User: The target is a glutaredoxin domain-containing protein from Saccharomycetales: MSKEYIERAQGLINRHPYLMLSKSWCPDCHYTYEIWNQYNVKEKVHIIELDKFEDQNEADELEKAFTEIAGRKWVPTIFFNGKILGTEEDLKAWTKEGKLTEIFKDSNLIN

The starting nanobody is: QVQLVETGGGLVQAGGSLRLSCAASGNIDDDTVLGWFRQAPGKQRELVAAINGKGRAVYADSVKGRFTISRDNTKGSVYLQMNSLKPEDTAVYYCAAGSQRPESAGFMYWGRGTQVTVSS

Folding the sequences together gives this model.
Amino acid sequence: MSKEYIERAQGLINRHPYLMLSKSWCPDCHYTYEIWNQYNVKEKVHIIELDKFEDQNEADELEKAFTEIAGRKWVPTIFFNGKILGTEEDLKAWTKEGKLTEIFKDSNLIN
Amino acid sequence: QVQLVETGGGLVQAGGSLRLSCAASGNIDDDTVLGWFRQAPGKQRELVAAINGKGRAVYADSVKGRFTISRDNTKGSVYLQMNSLKPEDTAVYYCAAGSQRPESAGFMYWGRGTQVTVSS
Repeated sequence: MSKEYIERAQGLINRHPYLMLSKSWCPDCHYTYEIWNQYNVKEKVHIIELDKFEDQNEADELEKAFTEIAGRKWVPTIFFNGKILGTEEDLKAWTKEGKLTEIFKDSNLIN
Repeated sequence: QVQLVETGGGLVQAGGSLRLSCAASGNIDDDTVLGWFRQAPGKQRELVAAINGKGRAVYADSVKGRFTISRDNTKGSVYLQMNSLKPEDTAVYYCAAGSQRPESAGFMYWGRGTQVTVSS
């Protein structure tokens, strides 16, 4: 794992308060896009669509770096305020529990 | 390694229906996404529909309500039922496979494609 790509991935996580690692053809990623749209926050989330990179070697190295930081090999993976939030499974569970709005408020994604 | 073979393309009148089939062989698991892309002459290849092993599907806006993707995990097959076909649906349709796990970013296996032509 290149230190350069670890530093770059952490830089992205720190620079963007709301970050999502994604693939544009992934159904679970699109479920997450629908949640961003439902809360009218899609413009606040920096979405990295790995399949859209022109340089796929760069995308592979960056994905490995995000995997190391997150401790999990998955898309979608979501980071809020410099910390891992979770995946689509966490969003679905919090919706079922009635907690998702509170989590978004606590993270300053919404008022 | 995954191999993908499409069947079911052809010529159909506007308003008609077609069913595309794709046989997938090799290592297919629940985290493998199977799907259909299409490319019309002079246009970029675009996603039509995709489905994961849990059955969650996504559709392009232009085909919602008209097309249905389904998956048979026991046969390793994915299907695209296309109803209410329009001339703008004319394209080569490609079966594709990829993974939600980040072992290979942007990695997709592709079939050879099957022509769908919708005449007015």

How does it sit?

Reply: Its CDR1 and CDR2 cover the target's W25, P27 and D28, while CDR3 reaches target W74 and V75. Numbering runs sequentially along each chain, without an antibody scheme. All structures and effects here are computed, not measured, with outcomes drawn from comparing predicted interfaces. The parent is the best design so far.

User: What does the binder mutation Q100L do?

Reply: Predicted affinity is far lower. Q100 lies against target C26 and W74 and hydrogen-bonds to D28 and the V75 backbone. Leucine's side chain cannot hydrogen-bond, which may be why no reliable pose emerges.

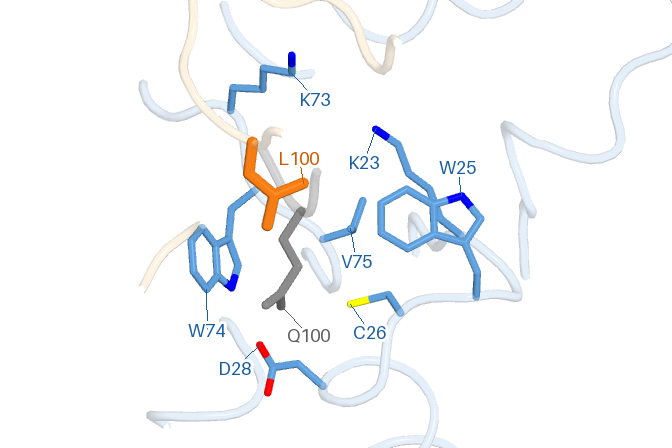
Q100L near target C26, D28, W74 and V75, with the old side chain gray, the new one orange and target residues blue. The close-ups each come from a single predicted structure, whose polar contacts are dashed; the text follows the consensus of the predictions, so the two can differ.

User: And Q100I?

Reply: It also underperforms badly in silico, with an uncertain placement. Isoleucine likewise has nothing polar to offer target D28.

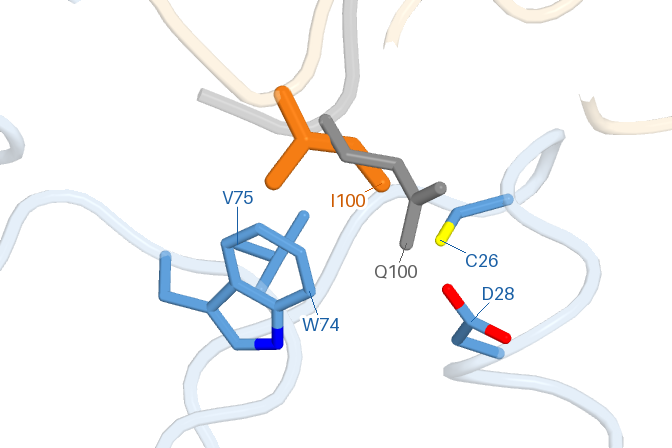
Q100I beside target C26, D28, W74 and V75.

User: What about R56F, Q100L and S104R together?

Reply: That variant is much less likely to bind, by the model, and its pose is unresolved. Phenylalanine cannot keep R56's salt bridge to target D28, and S104 had little contact to lose. Q100L is very costly alone, so the other two cannot be judged.

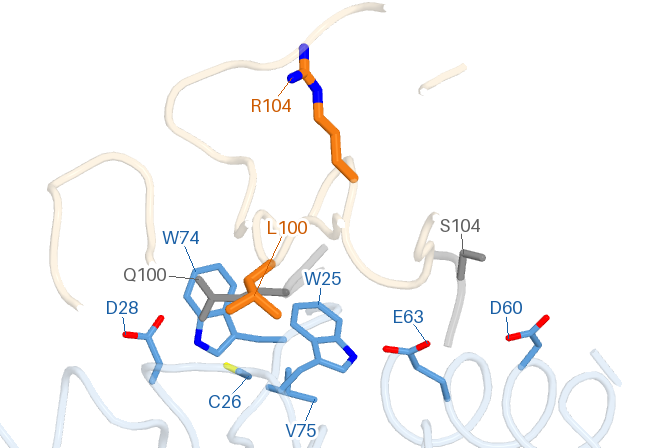
Q100L and S104R with target D28, D60, E63 and W74.

User: How does a trial of N52S, S104D and G106A fare?

Reply: It is expected to be a weaker binder, without a dependable pose. N52 hydrogen-bonds to target D28 in the parent, and serine may fall short. Aspartate at 104 could be repelled by target D60 and E63, while G106 only grazes target Q56. No single cause is isolated.

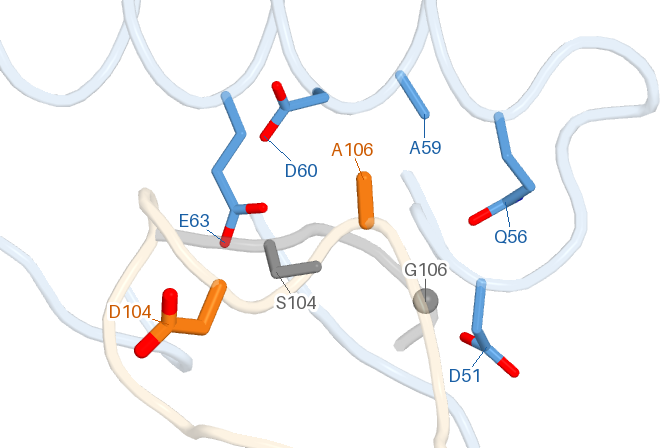
G106A and S104D near target Q56, D60 and E63.

User: What happens with Q100S?

Reply: Predicted affinity drops sharply, and the placement is again unreliable. Serine is polar but probably too short to span target D28 and V75 as glutamine does.

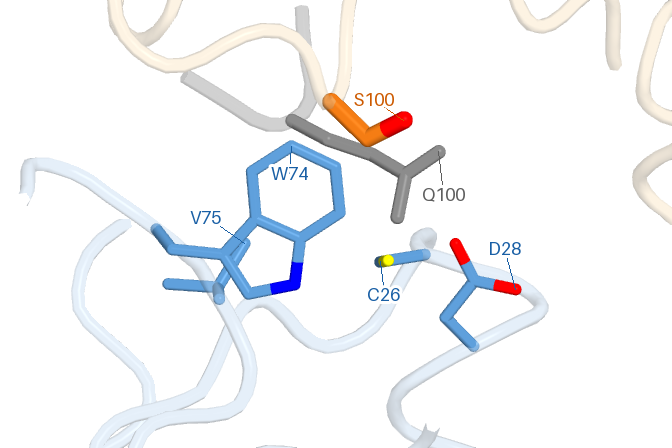
Q100S with target C26, D28, W74 and V75.

User: What about P102Q, further along CDR3?

Reply: It performs about the same in silico, so the parent stays. Proline's packing against target E63, K73 and W74 gives way to a backbone hydrogen bond with K73, apparently an even trade.

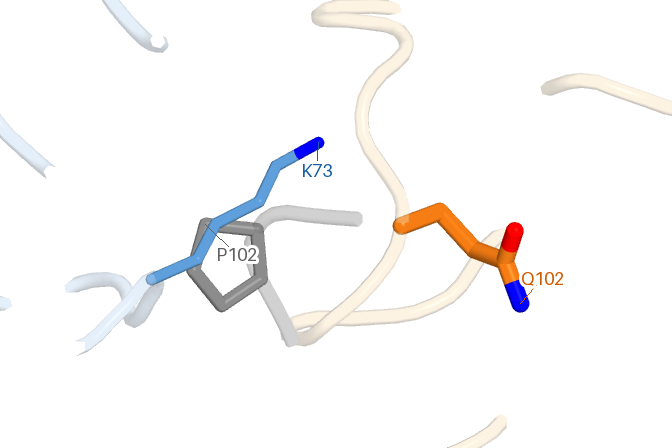
P102Q beside target K73, with the old binder laid onto the new pose.

User: And F107M?

Reply: Predicted affinity is far higher, making this the new parent. F107 only brushes target W25, whereas methionine settles against it, perhaps because a flexible chain fits the ring better. Binder F37 also meets W25, and binder G106 gains a backbone hydrogen bond to target Q56.

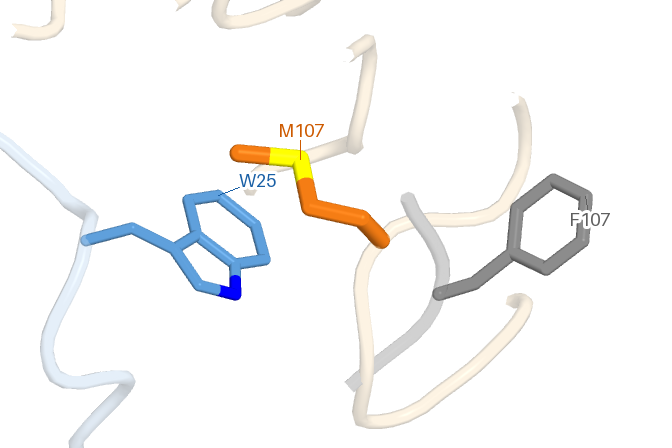
F107M next to target W25.

User: What comes of S99Y, Q100N and R101M?

Reply: The combination is expected to be a much weaker binder. Y99 loses serine's backbone hydrogen bond to target K23, and M101 trades contact with target W74 for a backbone bond to K73. The shorter N100 keeps W74 but loses the bonds to target D28 and V75, a plausible but unisolated cause.

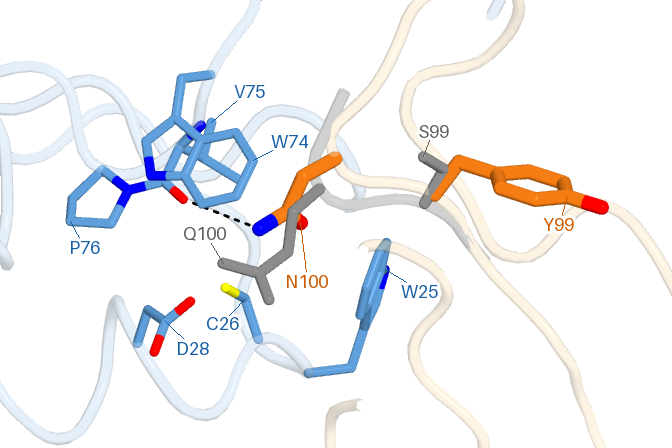
Q100N and S99Y among target W25, D28, W74 and V75.

User: How about V33Y in CDR1?

Reply: By the model, it is far less likely to bind. Tyrosine keeps valine's contacts with target W25 and P27 and adds C26, but binder R101 loses target W74, and P102 loses target E63 and K73. The larger ring may push CDR3 out of place.

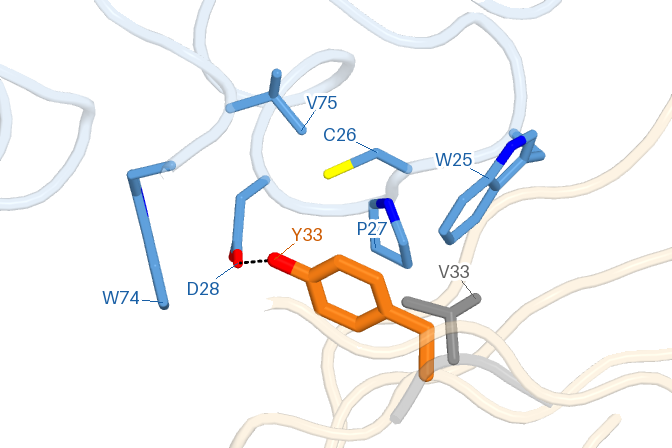
V33Y against target W25, C26 and P27.

User: What does G106Y do?

Reply: It underperforms heavily in silico. The parent's glycine bonds to target Q56 through its backbone, while the variant has no trustworthy pose. A bulky ring may not fit here.

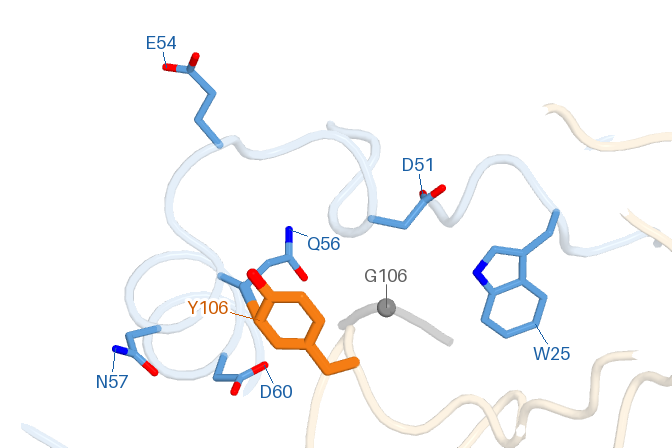
G106Y near target D51, Q56 and D60.

User: And G106P?

Reply: This one outperforms the parent in silico and replaces it. Proline loses the Q56 bond and has no lasting target contact itself. Binder A105 lets go of target L50, A59 and D60, while M107 gains target K23, L50 and D51. Proline may set the loop in a more favorable shape.

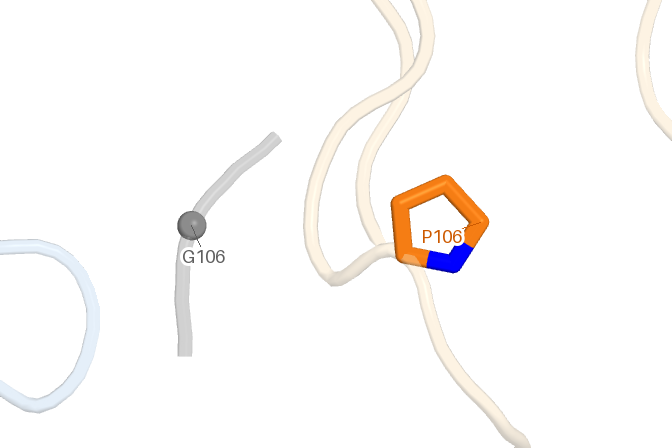
G106P, with the old binder laid onto the new pose and no target residue close enough to draw.

User: What about R101S?

Reply: Predicted affinity rises, and the mutation is kept. Serine still touches target W74. Arginine's hydrogen bond to the target K73 backbone goes, but binder P102 gains a backbone bond to K73, suggesting that the long side chain is dispensable.

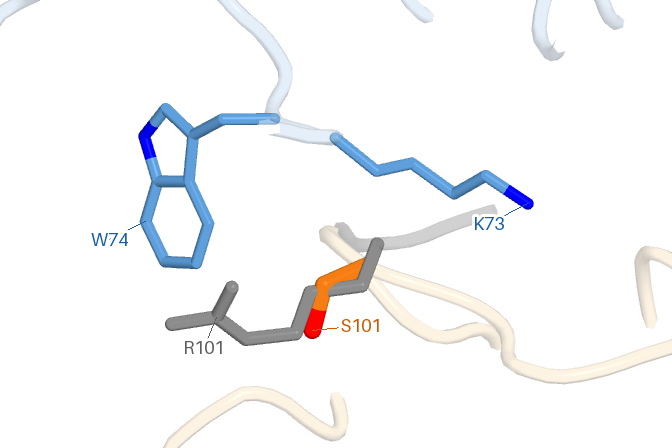
R101S with target K73 and W74.

User: How do R56E, A57F and Q100W do together?

Reply: They give a far weaker expected binder with no settled placement. Glutamate puts a negative charge where R56 pairs with target D28, and tryptophan may crowd Q100's site. A57 only skims target P27. The blame cannot be apportioned.

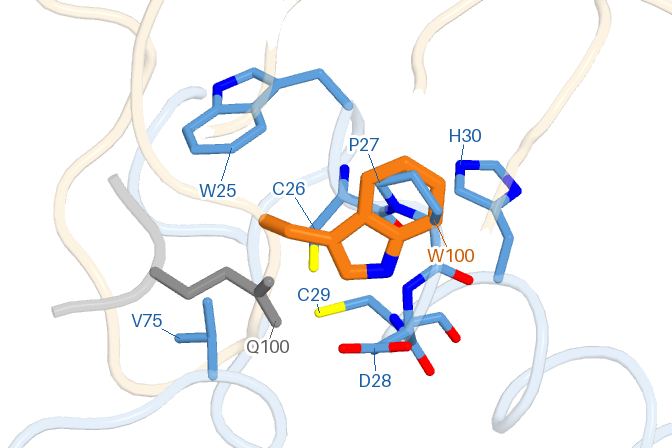
Q100W near target C26, D28 and V75, with the variant laid onto the earlier design's pose.

User: What about Q100R?

Reply: Predicted affinity is much lower. Arginine keeps the packing against target C26, W74 and V75 and forms a salt bridge with D28, but retains only one of glutamine's links to the V75 backbone. Binder R56 shifts from target D28 to E34, and binder K54 loses target E88. In this parent, arginine seems to upset the neighboring charge pairs.

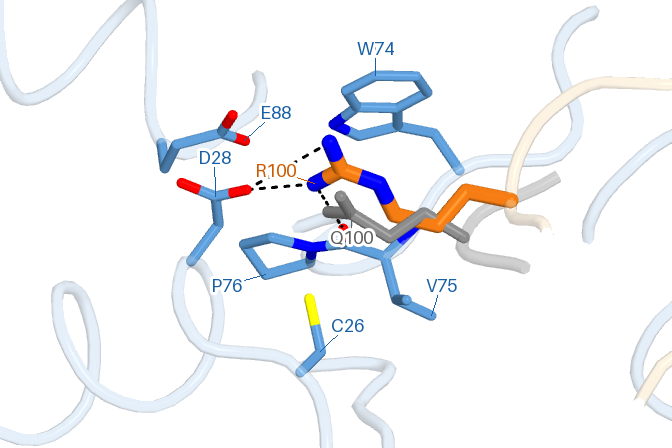
Q100R among target C26, D28, W74, V75 and E88.

User: And E103D?

Reply: It is less likely to bind, by the model. Both side chains are acidic and make only glancing contact with target K73, so the contacts do not explain the decline.

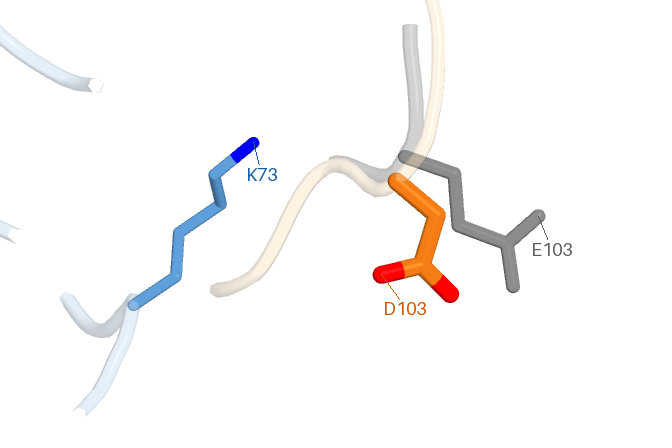
E103D beside target K73.

User: What happens with N52T, Q100R and P102K?

Reply: Together they outperform the parent in silico, and all are carried forward. T52 leaves target D28 for P27. R100 pairs with D28 and also reaches target W25, while binder R56 now keeps its salt bridge. K102 holds the backbone bond to target K73 but loses proline's packing. Threonine may free room for arginine at D28, though its role is not isolated.

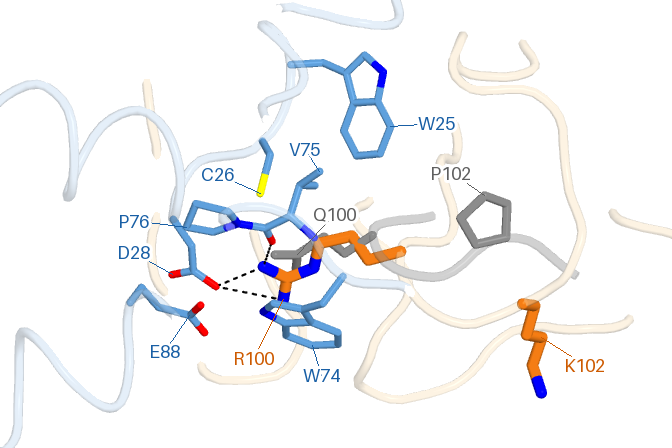
Q100R and P102K with target W25, D28, W74 and V75.

User: What about V58L, E103D and M108R?

Reply: The result is expected to be a stronger binder and becomes the parent. L58 keeps valine's contacts with target P27 and H30, D103 gains a backbone hydrogen bond to target K73, and R108 gives up methionine's contact with target W25. Binder A105 now touches target K23 and bonds to W25 through the backbone. Credit cannot be assigned, especially as E103D alone lowers predicted affinity in an earlier parent.

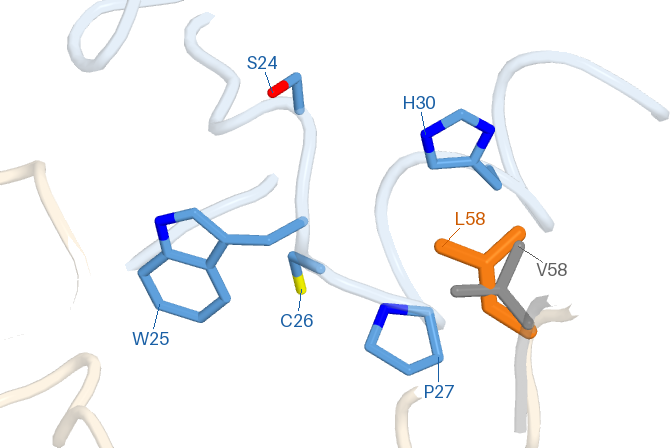
V58L near target W25, P27 and H30.

User: And T52H?

Reply: It underperforms in silico. Histidine swaps threonine's contact with target P27 for a hydrogen bond to D28. Binder R100 gains a salt bridge to target E88 but loses its packing against D28, and binder K54 loses target E89. This fits the idea that position 52 can compete with R100 for D28.

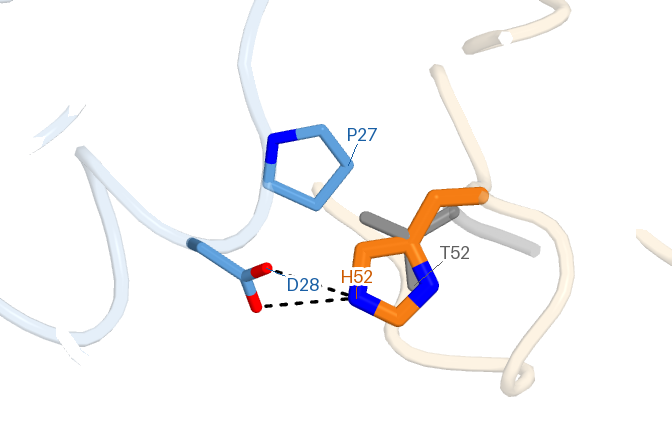
T52H with target P27 and D28.

User: How do D31L, L58F and R100K fare?

Reply: Predicted affinity falls. L31 loses aspartate's contact with target W74, while F58 still meets target P27 and H30. K100 keeps the salt bridge to target D28 and the bond to V75, but lies less closely against D28. Any of these mutations could be responsible.

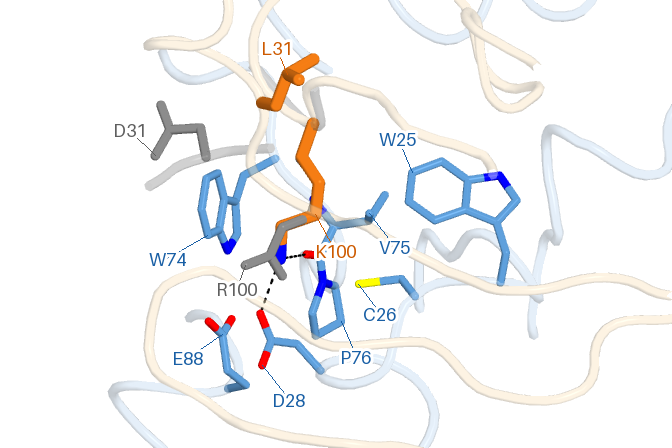
R100K and D31L near target W25, D28, W74 and V75.

User: Which design is best overall, and what does this target want?

Reply: The best carries N52T, V58L, Q100R, R101S, P102K, E103D, G106P, F107M and M108R. It has a confidently modelled interface and far higher predicted affinity than the start: QVQLVETGGGLVQAGGSLRLSCAASGNIDDDTVLGWFRQAPGKQRELVAAITGKGRALYADSVKGRFTISRDNTKGSVYLQMNSLKPEDTAVYYCAAGSRSKDSAPMRYWGRGTQVTVSS

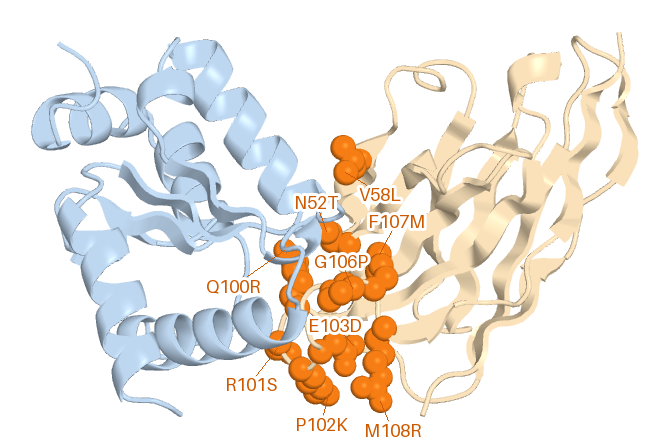
The final complex, with the target pale blue, the binder pale orange and side chains that differ from the start as orange spheres.

The predictions favor a long, hydrogen-bonding side chain at binder position 100, lying against target C26 and W74 while reaching D28 and the V75 backbone. Glutamine serves, and arginine is favored only alongside T52 and K102. Binder R56 and K54 supply positive charge for target D28 and E89.

Around target W25 and P27, they favor modest, largely nonpolar side chains: binder V33, T52, L58 and M107. In CDR3, they prefer a small residue at 101 and proline at 106, with 102 and 103 making backbone bonds to target K73.

They disfavor short or purely hydrophobic residues at 100, tyrosine at 33 or 106, and histidine at 52 alongside R100.